Student: The target is Phasin protein, with this sequence: MSTIQTGGFRRQRDHFEPQDADPQEQRRLRGLLEQIDYAAFVANREVIGQLLPKVDAAAFQRLAVLTATARGKWVAESLRQSESGAPSTVDQIARLTAARAAYEELAEAYEGLRRMVERGYLSLR

The starting minibinder is: SAADDLQRKLNRLKRRYGDDPRFKRLERLFRQAISILRQIEREERDPDGDDDEILRLLAQLIIVLRRIIVANTKVIENNAQ

Predicted starting complex, target first:
């Protein structure tokens, strides 16, 4: 596939922009973006480190157990309600919804913690 | 305390970025995190405190932290350009 060198025929020439092929400008832009990325990483790690300084492997494991327990409670409530055969009451629906939400929130938190460790925002003690 | 440290960080960020419209979301998230941390501290000091409640509060805090990472990154990126 041949490349046309005519710069898009006035598409962007009216704007004050640096040329795409300028090596000095590309190095400058790359350096700026790296500084921004690093600043964001450092700032986020500082915040996380102040918030979660006591997370260790035992806390991680306890969160996993709590998540599994919440899933078990949700399944158990589903089975209990199915035994009646009658249409669900407002209270029954509320209990099932709360049990599901409790499980889903804990599962999301567990995955979030795992990803923060993987990305270097947090170190396990 | 972690809550006091985070409050000081929020105050510094507010002085630096308080006029940025993107900071409002970051501020709400910081206030949520501070509130959760103070609840954790109360549970830890209570001799009748519930370890499972502390873990649920920690789970909530982790969710808020992920949102803070996104919001803080946007504020930093917007003010670096």
């Amino acid at each position: 596939m041949s490349t046309i060198q005519t710069g898009g025929f006035r598409r962007q020439r009216d704007h004050f922009e640096p040329q795409d092929a300028d090596p000095q400008e590309q190095r400058r832009l790359r350096g700026l973006l790296e500084q921004i990325d690093y600043a964001a990483f450092v700032a986020n790690r500082e915040v996380i480190g102040q918030l979660l300084p006591k997370v260790d492997a035992a806390a991680f494991q306890r969160l996993a157990v709590l998540t599994a327990t919440a899933r078990g409670k949700w399944v158990a409530e589903s089975l209990r309600q199915s035994e009646s055969g009658a249409p669900s009451t407002v209270d029954q629906i509320a209990r099932l919804t709360a049990a599901r939400a409790a499980y889903e929130e804990l599962a999301e938190a567990y995955e979030g913690l795992r990803r923060m460790v993987e990305r270097g925002y947090l170190s396990l003690r | 305390s972690a809550a006091d440290d985070l409050q000081r960080k929020l105050n510094r960020l507010k002085r630096r970025y308080g006029d940025d419209p993107r900071f409002k979301r970051l501020e709400r998230l910081f206030r949520q995190a501070i509130s959760i941390l103070r609840q954790i501290e109360r549970e830890e000091r209570d001799p009748d405190g519930d370890d499972d409640e502390i873990l649920r509060l920690l789970a909530q805090l982790i969710i808020v932290l992920r949102r803070i990472i996104v919001a803080n990154t946007k504020v930093i990126e917007n003010n670096a350009q």

Tutor: All structures and binding effects here are computed, not measured.

Student: What does changing the binder's Leu55 to Met and Ile63 to Arg do?

Tutor: Computed binding stays about level. Both substitutions are in helix 3, and neither the start nor this variant is placed reliably on the target. The start remains the running best.

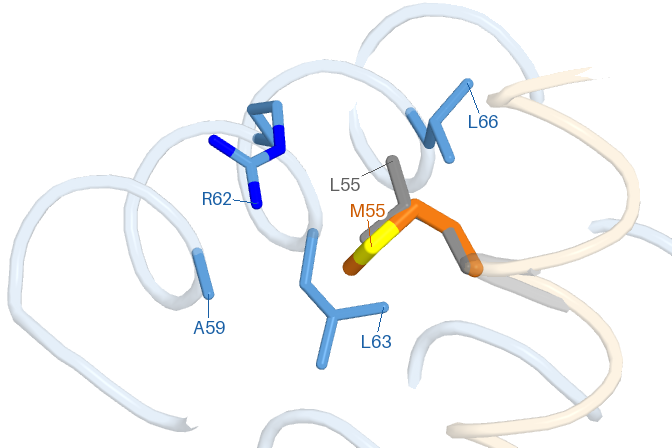
Binder Leu55 to Met near target Arg62, Leu63 and Leu66, with the old side chain gray, the new one orange and target residues blue. These views use one predicted model apiece and draw its polar contacts as dashes; the discussion ignores those that don't recur across predictions.

Student: What about Ala2 to Glu, Leu55 to Phe, Asn72 to Glu and Ile76 to Glu?

Tutor: They are predicted to destabilize the complex. They add negative charge to helices 1 and 3, plus an aromatic ring, but without a dependable pose, contacts cannot explain the decline.

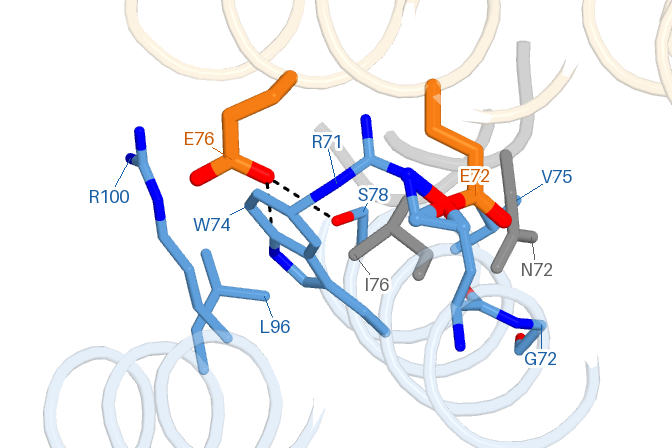
Binder Asn72 to Glu and Ile76 to Glu with target Arg71, Trp74 and Arg100, the old binder overlaid on the new pose.

Student: And Ile62 to Gln with Ile76 to Glu?

Tutor: Computed binding goes down. Two hydrophobic side chains on helix 3 become polar, and the binder's placement stays uncertain.

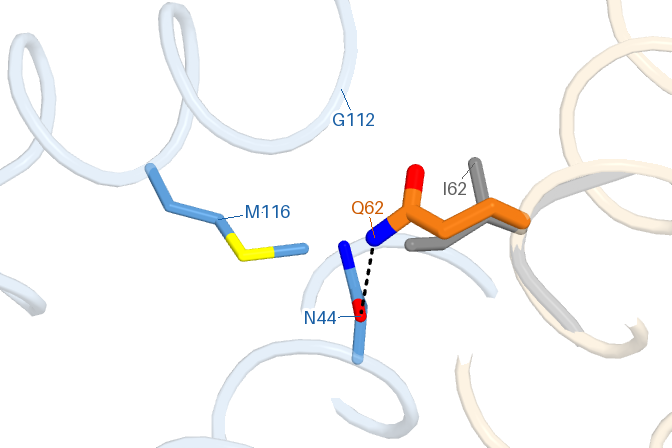
Binder Ile62 to Gln with target Asn44, Gly112 and Met116, the old binder overlaid on the new pose.

Student: How about Leu37 to Asn, Ile69 to Leu, Asn72 to Glu and Ala80 to Gly?

Tutor: The modelled interface deteriorates. The substitutions span helix 2, helix 3 and the tail, with no settled pose to show which matters.

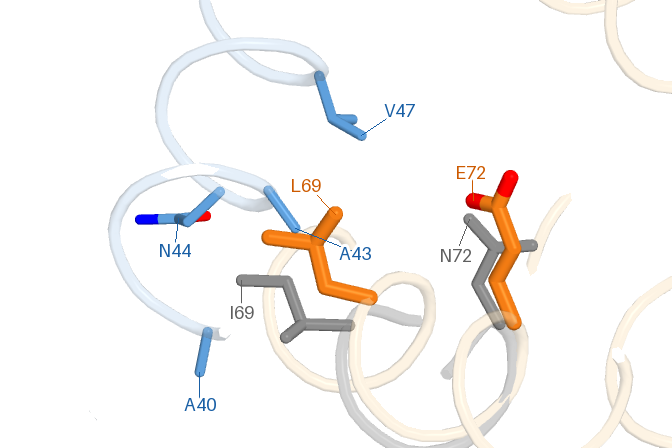
Binder Ile69 to Leu and Asn72 to Glu with target Ala43, Asn44 and Val47, the old binder overlaid on the new pose.

Student: What does Ile76 to Trp do?

Tutor: It lowers computed binding. Helix 3 gains a bulky ring, but the binder still has no clear site, so the cause is unknown.

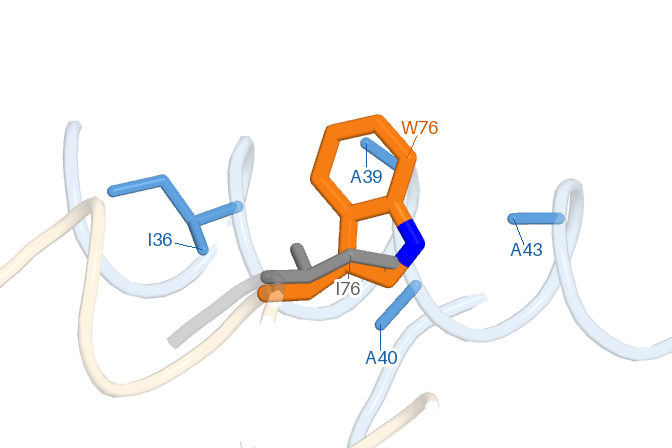
Binder Ile76 to Trp with target Ile36, Ala39, Ala40 and Ala43.

Student: And Leu55 to Ile?

Tutor: This is predicted to stabilize the complex and becomes the running best. The binder now has a well-defined pose, with its Ile55 on helix 3 against target Arg62, Leu63 and Leu66. Isoleucine matches leucine in size but branches nearer the backbone, so its shape probably suits this largely hydrophobic patch better.

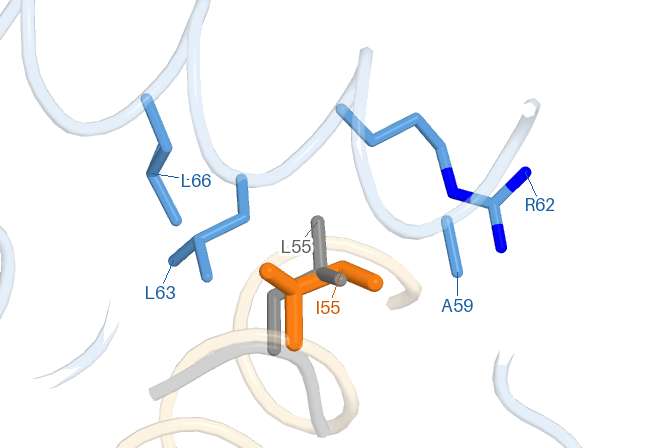
Binder Leu55 to Ile with target Ala59, Arg62, Leu63 and Leu66.

Student: What about Leu6 to Phe, Gln60 to Arg, Asn72 to Gln and Glu77 to Arg?

Tutor: Computed binding goes up sharply, and all four join the running best. Binder Glu77 sits near the like-charged target Asp37, whereas Arg77 forms a salt bridge with it. Binder Gln72 keeps asparagine's hydrogen bond to target Asn44 and, being longer, also rests on target Ala43 and hydrogen-bonds to its backbone. Binder Arg60 lies against target Glu105, which glutamine only grazes, and position 6 in helix 1 switches from target Leu51 to Val47.

Elsewhere, binder Asp52 gains a salt bridge to target Arg62, while binder Leu61 and Leu65 lose contact with target Leu52 and Met116, respectively. Better charge matching plausibly helps, but no substitution is isolated.

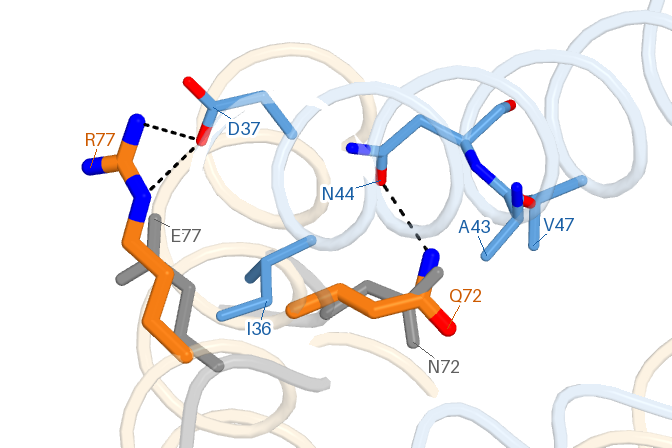
Binder Asn72 to Gln and Glu77 to Arg with target Asp37, Ala43 and Asn44.

Student: How do Arg16 to Asp, Ala59 to Ile, Ile62 to Leu and Arg66 to Lys fare?

Tutor: The modelled interface deteriorates badly, and the pose becomes uncertain. In the running best, binder Ile62 sits on target Ala109, Gly112 and Leu113, and binder Arg66 on target Gly112 and Met116. Binder Ala59 skims the target, and binder Arg16 has no lasting contact. Reshaping helix 3 may spoil a close fit.

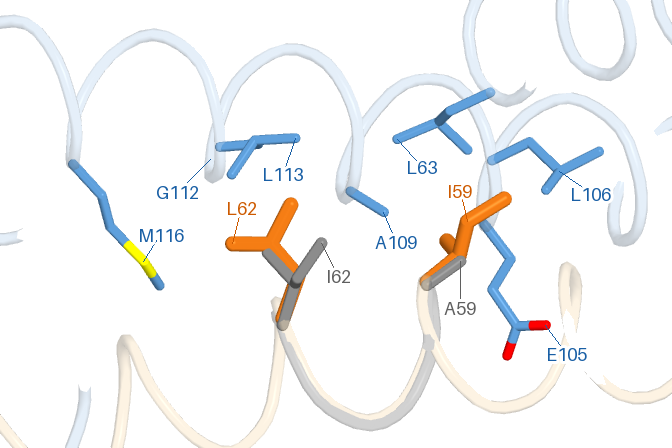
Binder Ile62 to Leu and Ala59 to Ile, overlaid on the earlier pose, with target Leu63, Ala109 and Leu113.

Student: And Ala59 to Arg with Ile69 to Gln?

Tutor: Computed binding drops steeply, leaving no reliable pose. Binder Ala59 lightly touches target Leu63, Leu106 and Ala109, where a long, charged arginine may not fit. Binder Ile69 nestles against target Asn44, Ile48 and Tyr121, packing that polar glutamine could weaken. Either could be responsible.

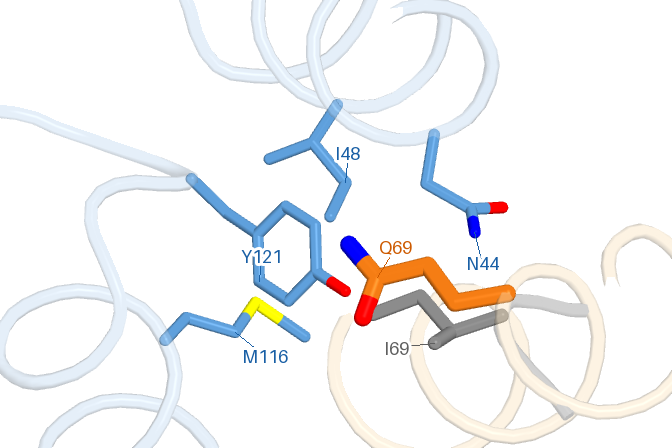
Binder Ile69 to Gln, overlaid on the earlier pose, with target Asn44, Ile48 and Tyr121.

Student: What follows from Ile68 to Leu and Thr73 to Leu?

Tutor: The pair is predicted to destabilize the complex greatly, and the binder's placement turns doubtful. Binder Thr73 contacts target Ala40 and hydrogen-bonds to target Asn44, a bond leucine's side chain cannot make. Binder Ile68 only brushes target Asn44 and Val47, though its replacement may also contribute.

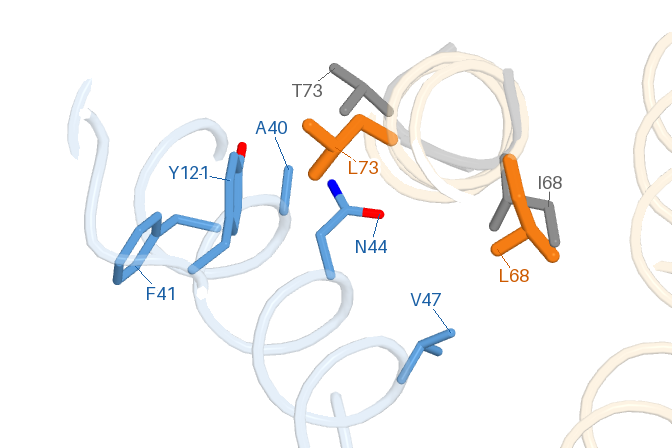
Binder Thr73 to Leu and Ile68 to Leu, overlaid on the earlier pose, with target Ala40, Asn44 and Val47.

Student: And Thr73 to Glu with Ala80 to Thr?

Tutor: Computed binding falls a long way, with no trustworthy pose. Glutamate can hydrogen-bond but may be too long and charged for threonine's place by target Ala40 and Asn44. The other substitution could disturb the tail, where binder Ala80 rests on target Ile36.

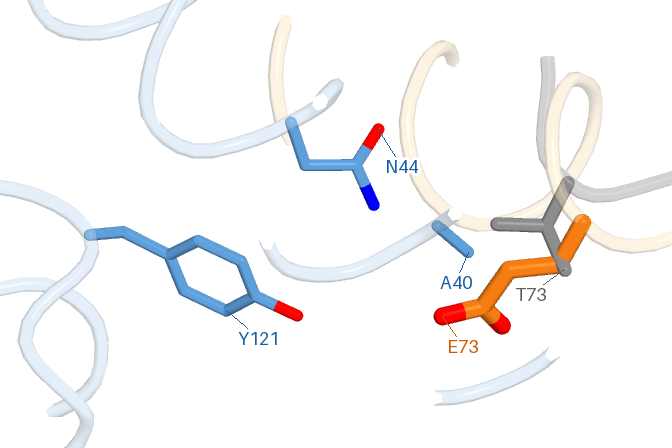
Binder Thr73 to Glu with target Ala40, Asn44 and Tyr121.

Student: What does Arg66 to Ala do?

Tutor: The modelled interface deteriorates markedly. Binder Arg66 covers target Gly112 and Met116, while alanine scarcely reaches that methionine. Binder Asp52 also loses its salt bridge to target Arg62 and its contact with target Leu66. Arginine's packing apparently outweighs the cost of lying near the positive target Arg115.

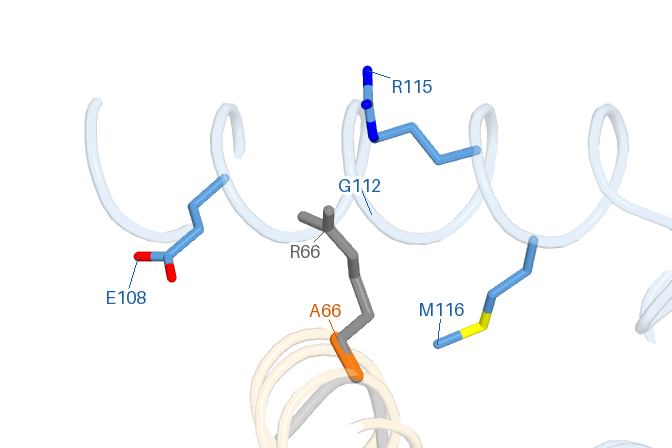
Binder Arg66 to Ala with target Gly112, Arg115 and Met116.

Student: How about Ile55 to Leu and Arg77 to Asp?

Tutor: Computed binding goes far down, and the pose is no longer dependable. The variant gives up the isoleucine that fits target Arg62, Leu63 and Leu66, and replaces the salt-bridge partner of target Asp37 with a like charge. Both plausibly hurt.

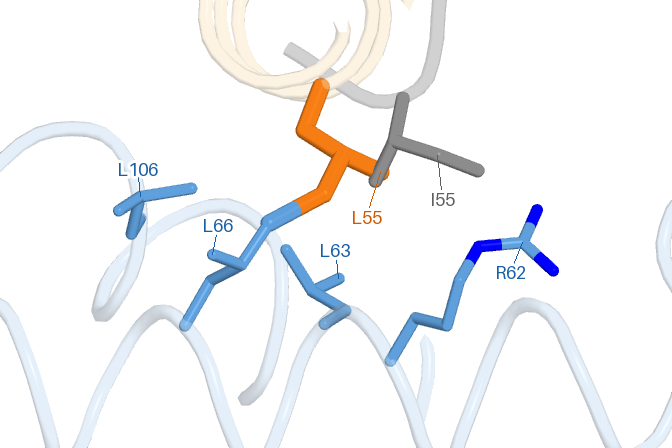
Binder Ile55 to Leu with target Arg62, Leu63 and Leu66.

Student: And Ile62 to Met with Ile76 to Tyr?

Tutor: They are predicted to destabilize the complex severely, leaving its arrangement unclear. Both isoleucines face small residues: binder Ile62 meets target Ala109 and Gly112, and binder Ile76 meets target Ala40. Longer or bulkier replacements might hold the helices apart.

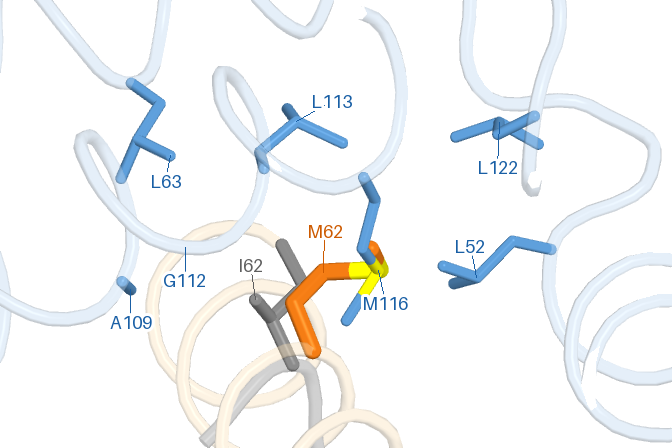
Binder Ile62 to Met, overlaid on the earlier pose, with target Ala109, Gly112 and Leu113.

Student: What about Asp52 to Phe, Ile62 to Leu, Gln72 to Lys and Gln81 to Tyr?

Tutor: Computed binding plunges, and no pose is convincing. Phenylalanine cannot keep binder Asp52's salt bridge to target Arg62, lysine may not reproduce binder Gln72's hydrogen bonds, and leucine changes the shape facing target Gly112. Binder Gln81 has no consistent contact to lose. Their separate effects are unknown.

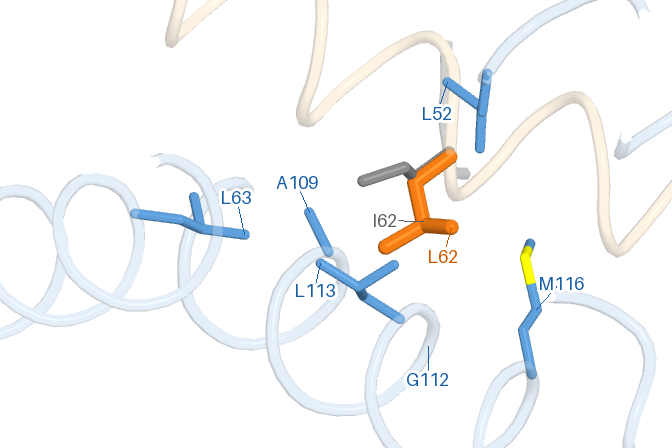
Binder Ile62 to Leu, overlaid on the earlier pose, with target Ala109, Gly112 and Leu113.

Student: What does Asp5 to Glu do?

Tutor: The modelled interface is about as good as before, so the running best stands. The longer side chain on helix 1 leans on target Gln50, which aspartate hardly touches, but that contact seems to add little.

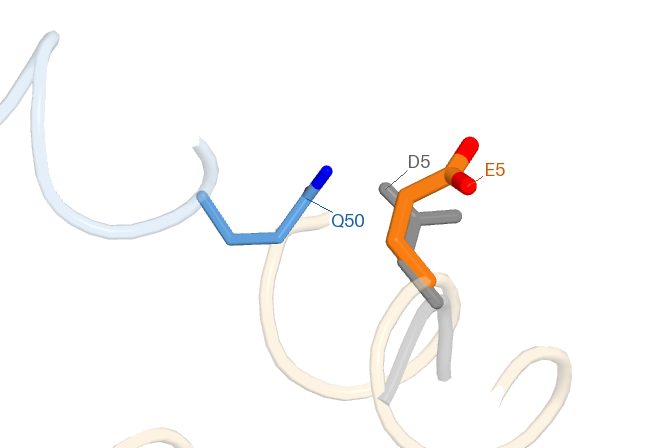
Binder Asp5 to Glu with target Gln50.

Student: And Gln72 to Val?

Tutor: This alone is predicted to destabilize the complex strongly, and the pose becomes unreliable. Valine's short, nonpolar side chain cannot hydrogen-bond to target Asn44 or the backbone of target Ala43, suggesting that those bonds matter. Valine also favors helices less than glutamine does.

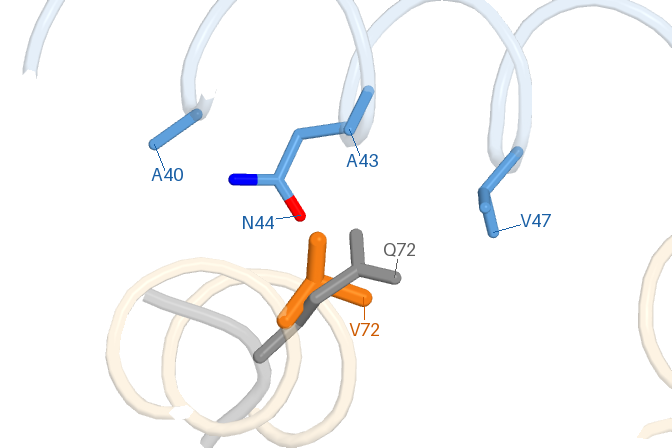
Binder Gln72 to Val with target Ala43, Asn44 and Val47.

Student: How do Ile62 to Lys, Leu65 to Phe, Ile68 to Glu and Arg77 to Lys fare?

Tutor: The modelled interface deteriorates greatly, with no secure placement. Charges replace binder Ile62, beside target Leu113, and binder Ile68, near target Val47, and burying them would probably be costly. Phenylalanine might crowd target Leu51, where binder Leu65 sits, although lysine could in principle still pair with target Asp37.

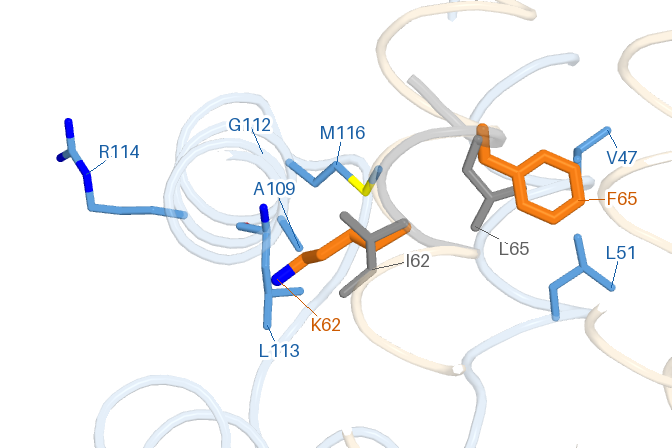
Binder Ile62 to Lys and Leu65 to Phe, overlaid on the earlier pose, with target Leu51, Leu113 and Met116.

Student: And Ala2 to Gln with Asp5 to Glu?

Tutor: Computed binding goes up, and both enter the running best. Binder Ala2 in helix 1 only grazes target Gln50, whereas Gln2 rests against it and hydrogen-bonds to the backbones of target Gln50 and Leu52. Binder Ala33 also gains contact with target Leu51, and binder Leu61 regains target Leu52. Binder Glu5 has no persistent contact here and makes little difference alone, so the glutamine probably supplies the gain.

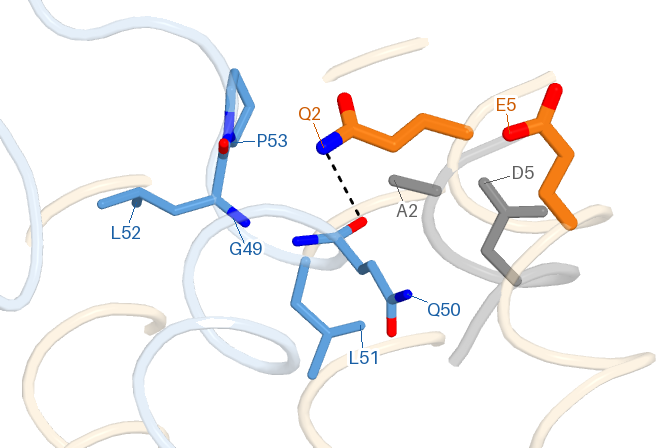
Binder Ala2 to Gln and Asp5 to Glu with target Gln50, Leu51 and Leu52.

Student: Which design is best overall?

Tutor: The one combining Ala2 to Gln, Asp5 to Glu, Leu6 to Phe, Leu55 to Ile, Gln60 to Arg, Asn72 to Gln and Glu77 to Arg. Its computed binding is far above the start's, and its sequence is: SQADEFQRKLNRLKRRYGDDPRFKRLERLFRQAISILRQIEREERDPDGDDDEIIRLLARLIIVLRRIIVAQTKVIRNNAQ

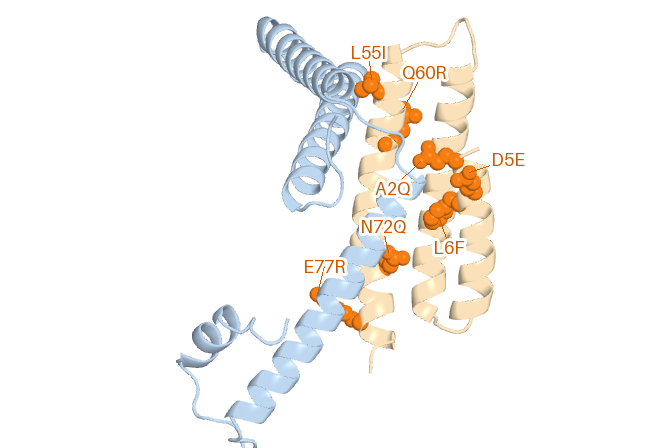
The whole final complex, with the target pale blue, the binder pale orange and side chains that differ from the start as orange spheres.

Student: What does this target want from a binder?

Tutor: The predictions favor a closely fitted hydrophobic face on helix 3: binder Ile55 against target Leu63 and Leu66, binder Ile62 against target Ala109, Gly112 and Leu113, binder Ile69 against target Ile48 and Tyr121, and binder Ile76 against target Ala40. The binder's long Arg66 covers target Gly112 and Met116, while its Phe6, Phe30, Leu37 and Ile40 line the target stretch from Val47 to Pro53.

They also favor neutral hydrogen-bonding side chains, with binder Gln72 and Thr73 at target Asn44 and binder Gln2 at the backbone of target Gln50 and Leu52. Opposite charges complete the interface, as binder Lys9, Asp52, Arg60 and Arg77 pair with target Glu46, Arg62, Glu105 and Asp37, respectively.

The clearest things to avoid in the binder, from single substitutions, are leucine at 55, alanine at 66 and valine at 72. Combined substitutions argue less directly against acids at 77, bulk at 59, and replacing Ile62 or Thr73.